Designing a nanobody against a DUF1971 protein

A phenylalanine on one strand of the target is the landmark of this site, with side chains from two of the nanobody's loops gathered against it. The target is a DUF1971 domain-containing protein from an uncultured Tateyamaria species. All structures and outcomes here are computed predictions, and none has been measured.

The target sequence is: MPATRSLPNGVEKYAESPLFAAGKVPESLQKSHSTKSGTYARLVVTAGQVQYFLVGESTRVATINVGDTFVILPMEKHFVQVTDDAEFYLEFCR

The starting nanobody is: QVQLVETGGGLVQPGGSLRLSCTASGFTDEPALMTWYRQAPGKQRELVAVIIIVFDVINYTDSVRGRFTISRDNTKNMVYLQMNSLKPEDTAVYYCNVGNESSWGQGTQVTVSS

Backbone model:
């Protein structure tokens, strides 16, 4: 996993998802999927932990703790797994 | 200027069904998400269902999961909420929202009573 990922200059939040709580995370987020072309997202953890799995030739993992944010790049294939106490939401940026 | 018009509400008996529609206009870009909210008298507006368009993800609040279905028409600015197995607790004014727009439509009243 790249050590740090940040939004490019000029890319700003334009929307947020509702809060996802543990046990209520949509199954589709826990299966491999990607964002659309031209859209960045930030994963914001408010409780517990979220693991972000980057799908490619080999699967790479980032662990995201409370107070951390994680940038999801456009068209990046990924899925998430969460701890029992996890809560998070997504910020959509472009 | 995004404009939202909700239709399809009405009076139904418990166990009945309704299909709500939302026409959304005034977009300059495709929205990130589309949502349905509801507000019962004396209560705060609450989330019912969401489509996260950019991730192709759908989610529901627990009280409606398995009974309600959110959908949209990609070629039209339409969002739908199919409501089955309606209960008196579902009585509320239902609102759609597109993106995180601060402007709301007038909503559509759903009343479930025996």
């Amino acid at each position: 996993m790249p050590a740090t990922r940040s939004l490019p200059n000029g890319v700003e939040k334009y929307a947020e998802s509702p809060l996802f709580a543990a046990g209520k995370v949509p199954e589709s987020l826990q299966k491999s999927h990607s964002t659309k072309s031209g859209t960045y997202a930030r994963l914001v953890v408010t409780a517990g932990q979220v693991q972000y799995f980057l799908v490619g030739e080999s699967t790479r993992v980032a662990t995201i703790n409370v107070g951390d944010t994680f940038v999801i790049l456009p068209m990046e294939k990924h899925f998430v797994q969460v701890t029992d106490d996890a809560e998070f939401y997504l910020e959509f940026c472009r | 200027q995004v404009q939202l018009v909700e239709t399809g509400g009405g009076l139904v008996q418990p166990g009945g069904s309704l299909r709500l529609s939302c026409t959304a206009s005034g977009f300059t870009d495709e929205p990130a998400l589309m949502t349905w909210y509801r507000q019962a008298p004396g209560k705060q507006r609450e989330l019912v269902a969401v489509i996260i368009i950019v991730f192709d993800v759908i989610n529901y609040t627990d009280s409606v999961r398995g009974r309600f279905t959110i959908s949209r028409d990609n070629t039209k600015n339409m969002v739908y909420l199919q409501m089955n197995s309606l209960k008196p607790e579902d009585t509320a004014v239902y609102y759609c929202n597109v993106g995180n727009e601060s402007s709301w439509g007038q909503g559509t009243q759903v009343t479930v009573s025996s």

Numbering runs sequentially along each chain, without an antibody scheme. The landmark is target Phe92, met by Ala32 of the binder's CDR1 and by Ile52, Val54 and Phe55 of its CDR2. Binder Leu47 and Val50 cover target Pro18, while binder Asp29, Glu30 and Asp62 form salt bridges with target Arg94, Lys36 and Lys24, respectively. Each trial mutates the reference, meaning the best design so far.

N100F, in CDR3, scores below the starting design. Binder Asn100 rests on target Ala15 and hydrogen-bonds to the backbone of Glu16. A phenyl ring cannot make a side-chain hydrogen bond, which may be the cost, but the mutant's placement is too uncertain to tell.

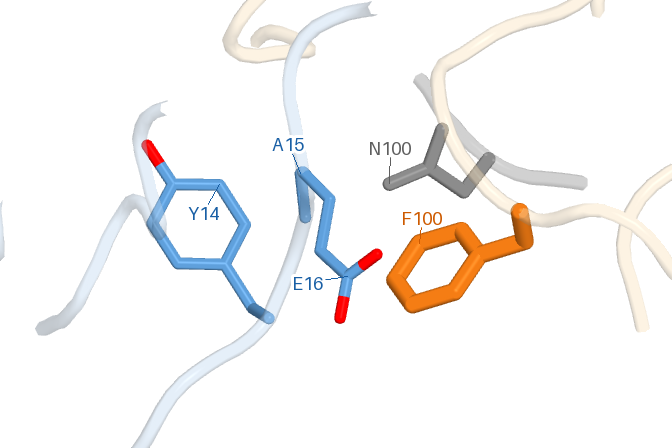
N100F beside target Tyr14, Ala15 and Glu16, with the old side chain in gray, the new one in orange and target residues in blue. Throughout, dashed lines are the polar contacts of just the one model drawn; only those that persist from model to model count as bonds in the text.

L33F, in CDR1, is predicted to bind much more weakly. The binder's leucine only grazes the target stretch from Ala15 to Pro18, and the phenylalanine version yields no reliable complex. A light contact, it seems, need not mean there is room for a ring.

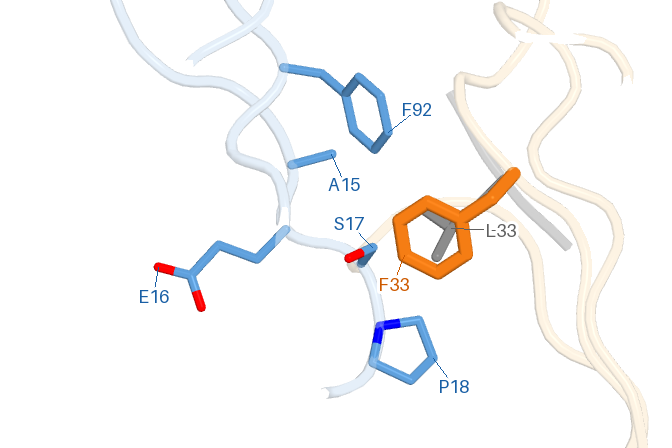
L33F with target Ala15 through Pro18 and Phe92.

V57I, in CDR2, scores about level with the reference and is not kept. Binder Val57 lies against target Pro26 and Leu29, and isoleucine holds both while also reaching His33. The extra carbon fits but brings no evident benefit.

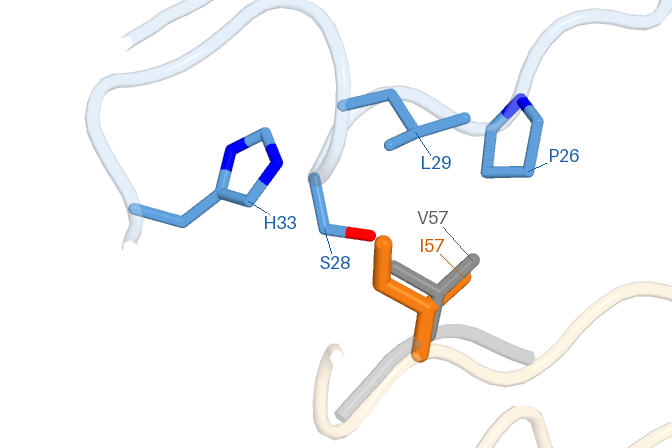
V57I near target Pro26, Ser28, Leu29 and His33.

With F55R, also in CDR2, predicted binding is weaker. Binder Phe55 occupies a largely hydrophobic pocket formed by target Leu29, His33, Thr35, Ala41, Ile72, Leu90 and Phe92. The arginine mutant cannot be placed with confidence, but burying a charge among those side chains would probably be costly.

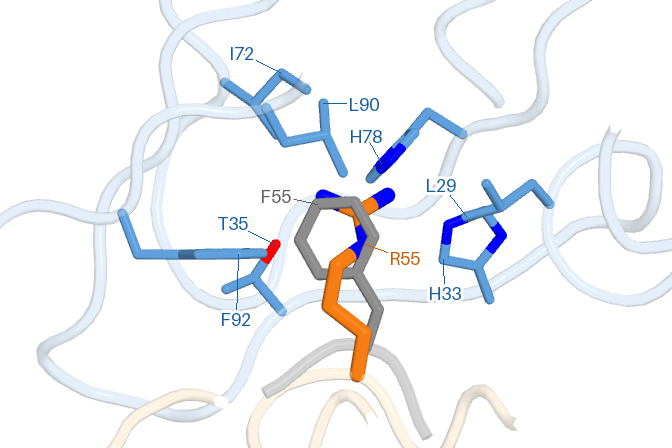
F55R among target Leu29, His33, Thr35, Ile72, Leu90 and Phe92.

F55M is predicted to bind far more tightly and becomes the reference. Methionine keeps the ring's contacts with target His33, Thr35, Leu90 and Phe92 and gives up Leu29, Ala41 and Ile72. Elsewhere, binder Leu33 settles against target Glu16 and Phe92, and binder Gly99 makes a main-chain hydrogen bond with Glu16, while Asn100 loses its hold on that strand. Binder Arg72 also no longer sits near the like charge of target Lys36. My reading is that a flexible, uncharged side chain suits the pocket and lets the whole nanobody seat better, even though it touches less of the pocket itself.

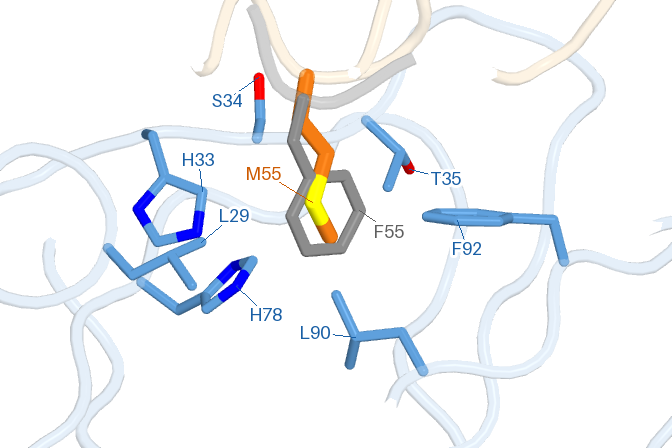
F55M among target Leu29, His33, Thr35, His78, Leu90 and Phe92.

I53M, in CDR2 of this new reference, leaves predicted binding essentially unchanged and is set aside. Binder Ile53 hardly meets target Lys36, whereas Met53 hydrogen-bonds to it through its backbone. That gain may be offset by the loss of the salt bridge from binder Glu30 to Lys36 and of binder Ile52's contact with target Phe20.

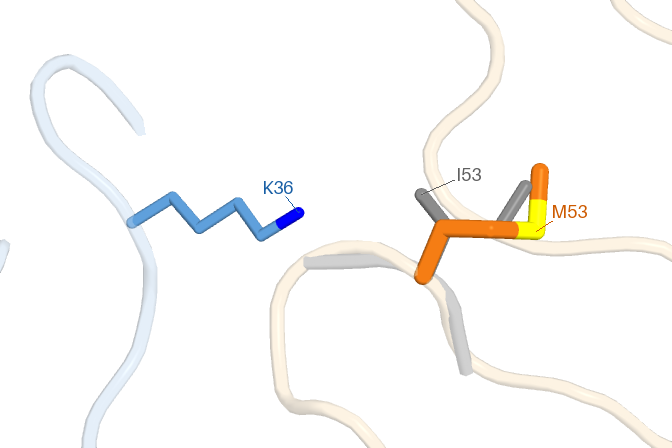
I53M next to target Lys36.

L33F, now tried with Met55 in place, scores below the reference. Here the binder's leucine lies against target Glu16, Ser17 and Phe92, and the ring keeps these and adds Pro18. However, binder Gly99 loses its main-chain bond to Glu16, and Asn100 bonds to that residue's backbone instead. The added bulk may nudge CDR3 back toward its earlier arrangement.

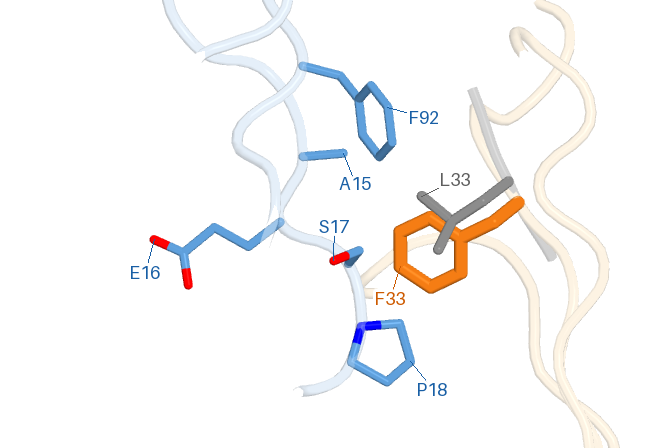
L33F shown against target Ala15, Glu16, Ser17, Pro18 and Phe92.

L33M is predicted to bind more weakly. Methionine retains the leucine's partners and adds target Ala15, while binder Arg72 comes close to target Lys36 again. That repulsion may contribute, but the contacts do not clearly explain the result.

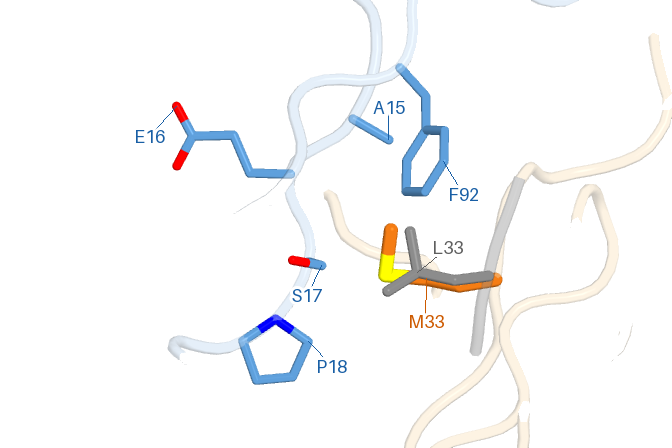
L33M alongside target Ala15 through Pro18 and Phe92.

A32I, one position earlier in CDR1, scores below the reference. Isoleucine touches target Tyr14 and Phe92, just as alanine does. Binder Asn100 regains target Ala15, but binder Val54 comes away from Thr39. The larger side chain finds no new partner and may prop the surfaces apart.

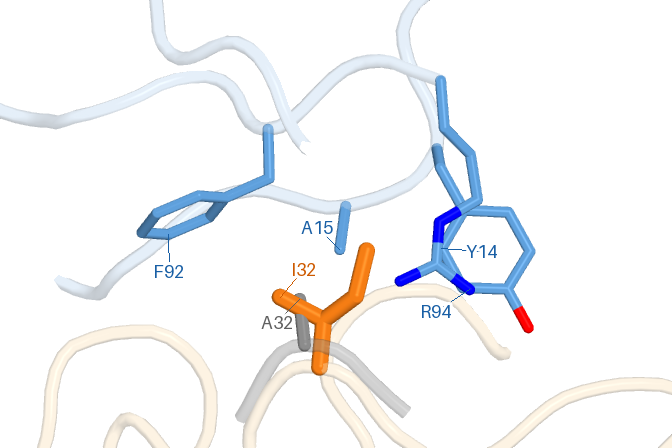
A32I with target Tyr14, Ala15, Phe92 and Arg94.

V54P, in CDR2, scores far below the reference. Binder Val54 makes a main-chain hydrogen bond with target Lys36 and leans on Thr39 and Phe92. The proline mutant has no dependable predicted placement. Proline lacks an amide hydrogen and restricts the backbone, and either property could disrupt this pairing.

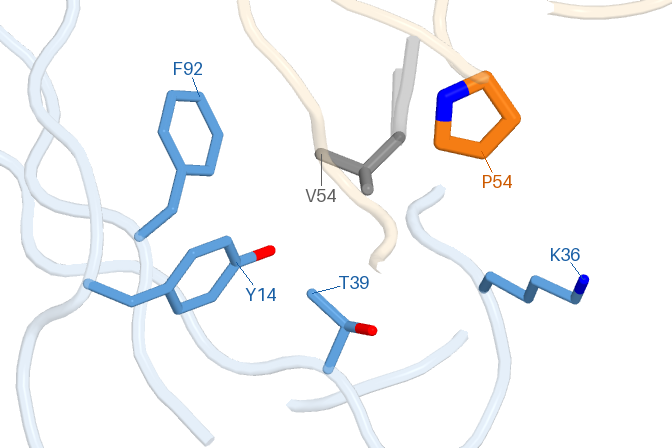
V54P near target Tyr14, Lys36, Thr39 and Phe92.

With L33D, the nanobody is predicted to bind much more weakly. No trustworthy complex emerges, so the reason has to be inferred from the leucine's surroundings. Aspartate would remove hydrophobic surface from target Phe92 and put a negative charge near Glu16.

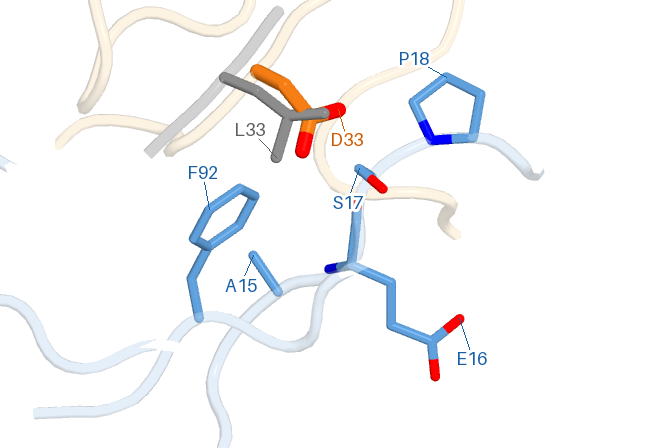
L33D beside target Ala15 through Pro18 and Phe92.

L33I scores below the reference. Of the leucine's contacts with target Glu16, Ser17 and Phe92, only Ser17 survives. Binder Gly99 also loses its bond to Glu16, and binder Asp29 its packing against target Arg94. Since the two side chains are the same size, the likely problem is shape, with isoleucine branching closer to the backbone.

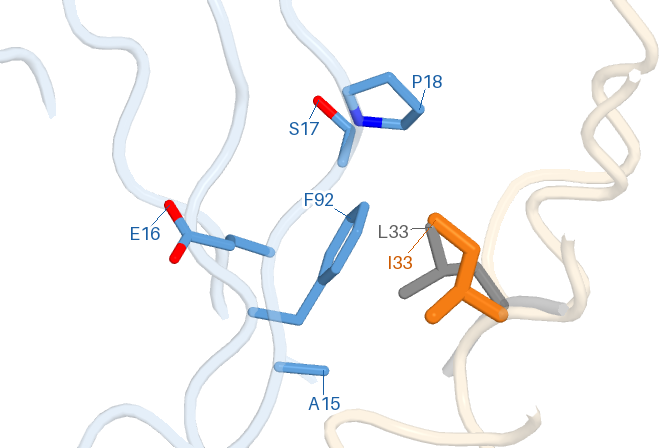
L33I with target Ala15, Glu16, Ser17, Pro18 and Phe92.

For V54L, the prediction is weaker binding. Leucine preserves the main-chain bond to target Lys36 and the contacts with Thr39 and Phe92, and it adds packing against Lys36. No lost contact accounts for the outcome, although a longer side chain may fit with some strain.

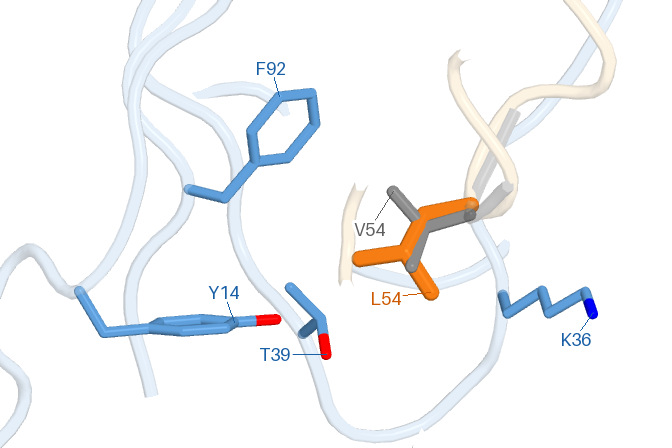
V54L beside target Tyr14, Lys36, Thr39 and Phe92.

E30Y, in CDR1, scores much the same as the reference, which stays as it is. Binder Glu30 has a salt bridge to target Lys36 and a backbone hydrogen bond to Arg94, while tyrosine only brushes those residues. These polar links apparently add little, as is common where water competes for them.

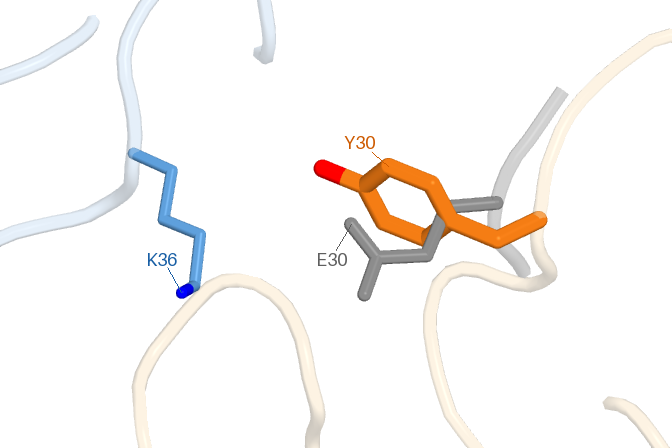
E30Y next to target Lys36.

G99V, in CDR3, is predicted to bind more weakly. The glycine's main-chain hydrogen bond with target Glu16 gives way to simple packing by valine. Binder Leu33 loses its own contact with Glu16, and binder Arg72 approaches target Lys36. A side chain branched so near the backbone may keep the two main chains from pairing.

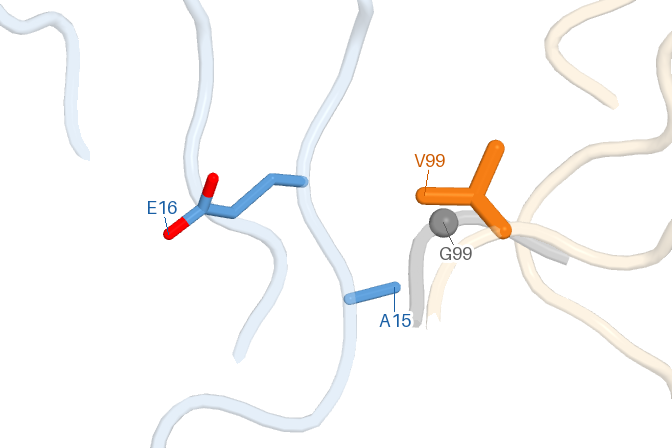
G99V near target Ala15 and Glu16.

G99N is predicted to bind more tightly and becomes the reference. Asparagine keeps the main-chain bond with target Glu16 and adds packing against Ala15. This seems to outweigh the loss of binder Ile52's contact with target Phe20 and of Val57's with Pro26. Binder Arg72 is near target Lys36 here too, so that pair of like charges does not by itself decide an outcome.

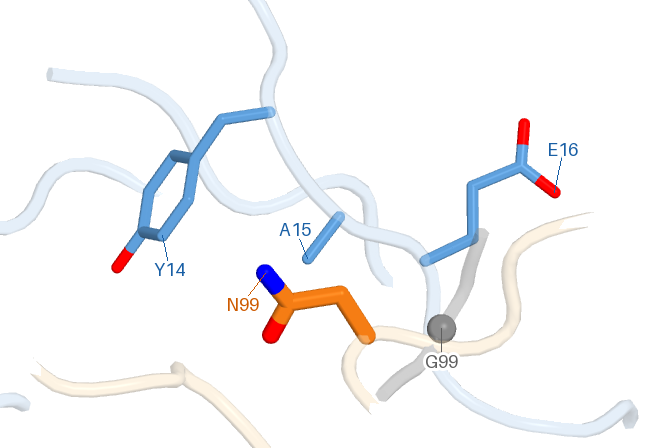
G99N near target Tyr14, Ala15 and Glu16.

The best design overall carries F55M and G99N. It scores far above the start, and its interface is predicted with moderate confidence.

Its sequence is: QVQLVETGGGLVQPGGSLRLSCTASGFTDEPALMTWYRQAPGKQRELVAVIIIVMDVINYTDSVRGRFTISRDNTKNMVYLQMNSLKPEDTAVYYCNVNNESSWGQGTQVTVSS

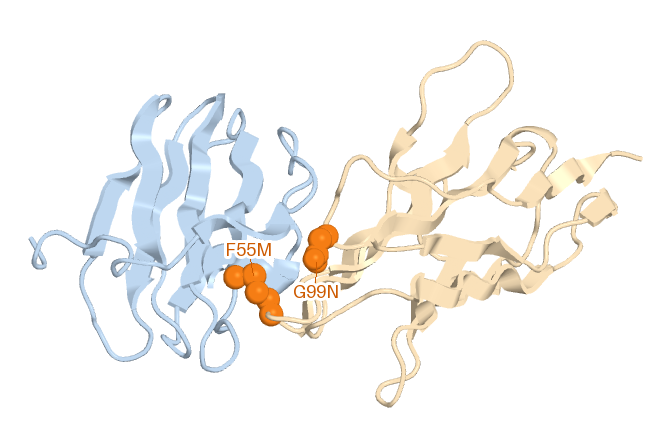
The final complex, with the target in pale blue, the binder in pale orange and the side chains changed by F55M and G99N as orange spheres.

The predictions favor a binder that covers target Phe92 with hydrophobic side chains of modest size. At binder position 55, facing target Thr35, Leu90 and Phe92, methionine does much better than phenylalanine, and arginine does worse. Leucine is preferred at 33, alanine at 32 and valine at 54, each over every replacement tried. Binder Ile52 on Phe92, Leu47 and Val50 on Pro18, Asn59 on Pro26 and Asp62 against Lys24 also contribute contacts, but those positions are untested.

The predictions also favor main-chain hydrogen bonds from binder position 54 to target Lys36 and from position 99 to target Glu16, where asparagine adds packing without breaking the bond. Binder positions 30, 53 and 57 each tolerate the one substitution tried. The changes to avoid are arginine at 55, aspartate or a differently shaped hydrophobic residue at 33, proline at 54, valine at 99, and extra bulk at 32 or 54. On this target, touching more residues is a poor guide to predicted affinity, and what seems to count is a side chain that fits while leaving the backbones paired.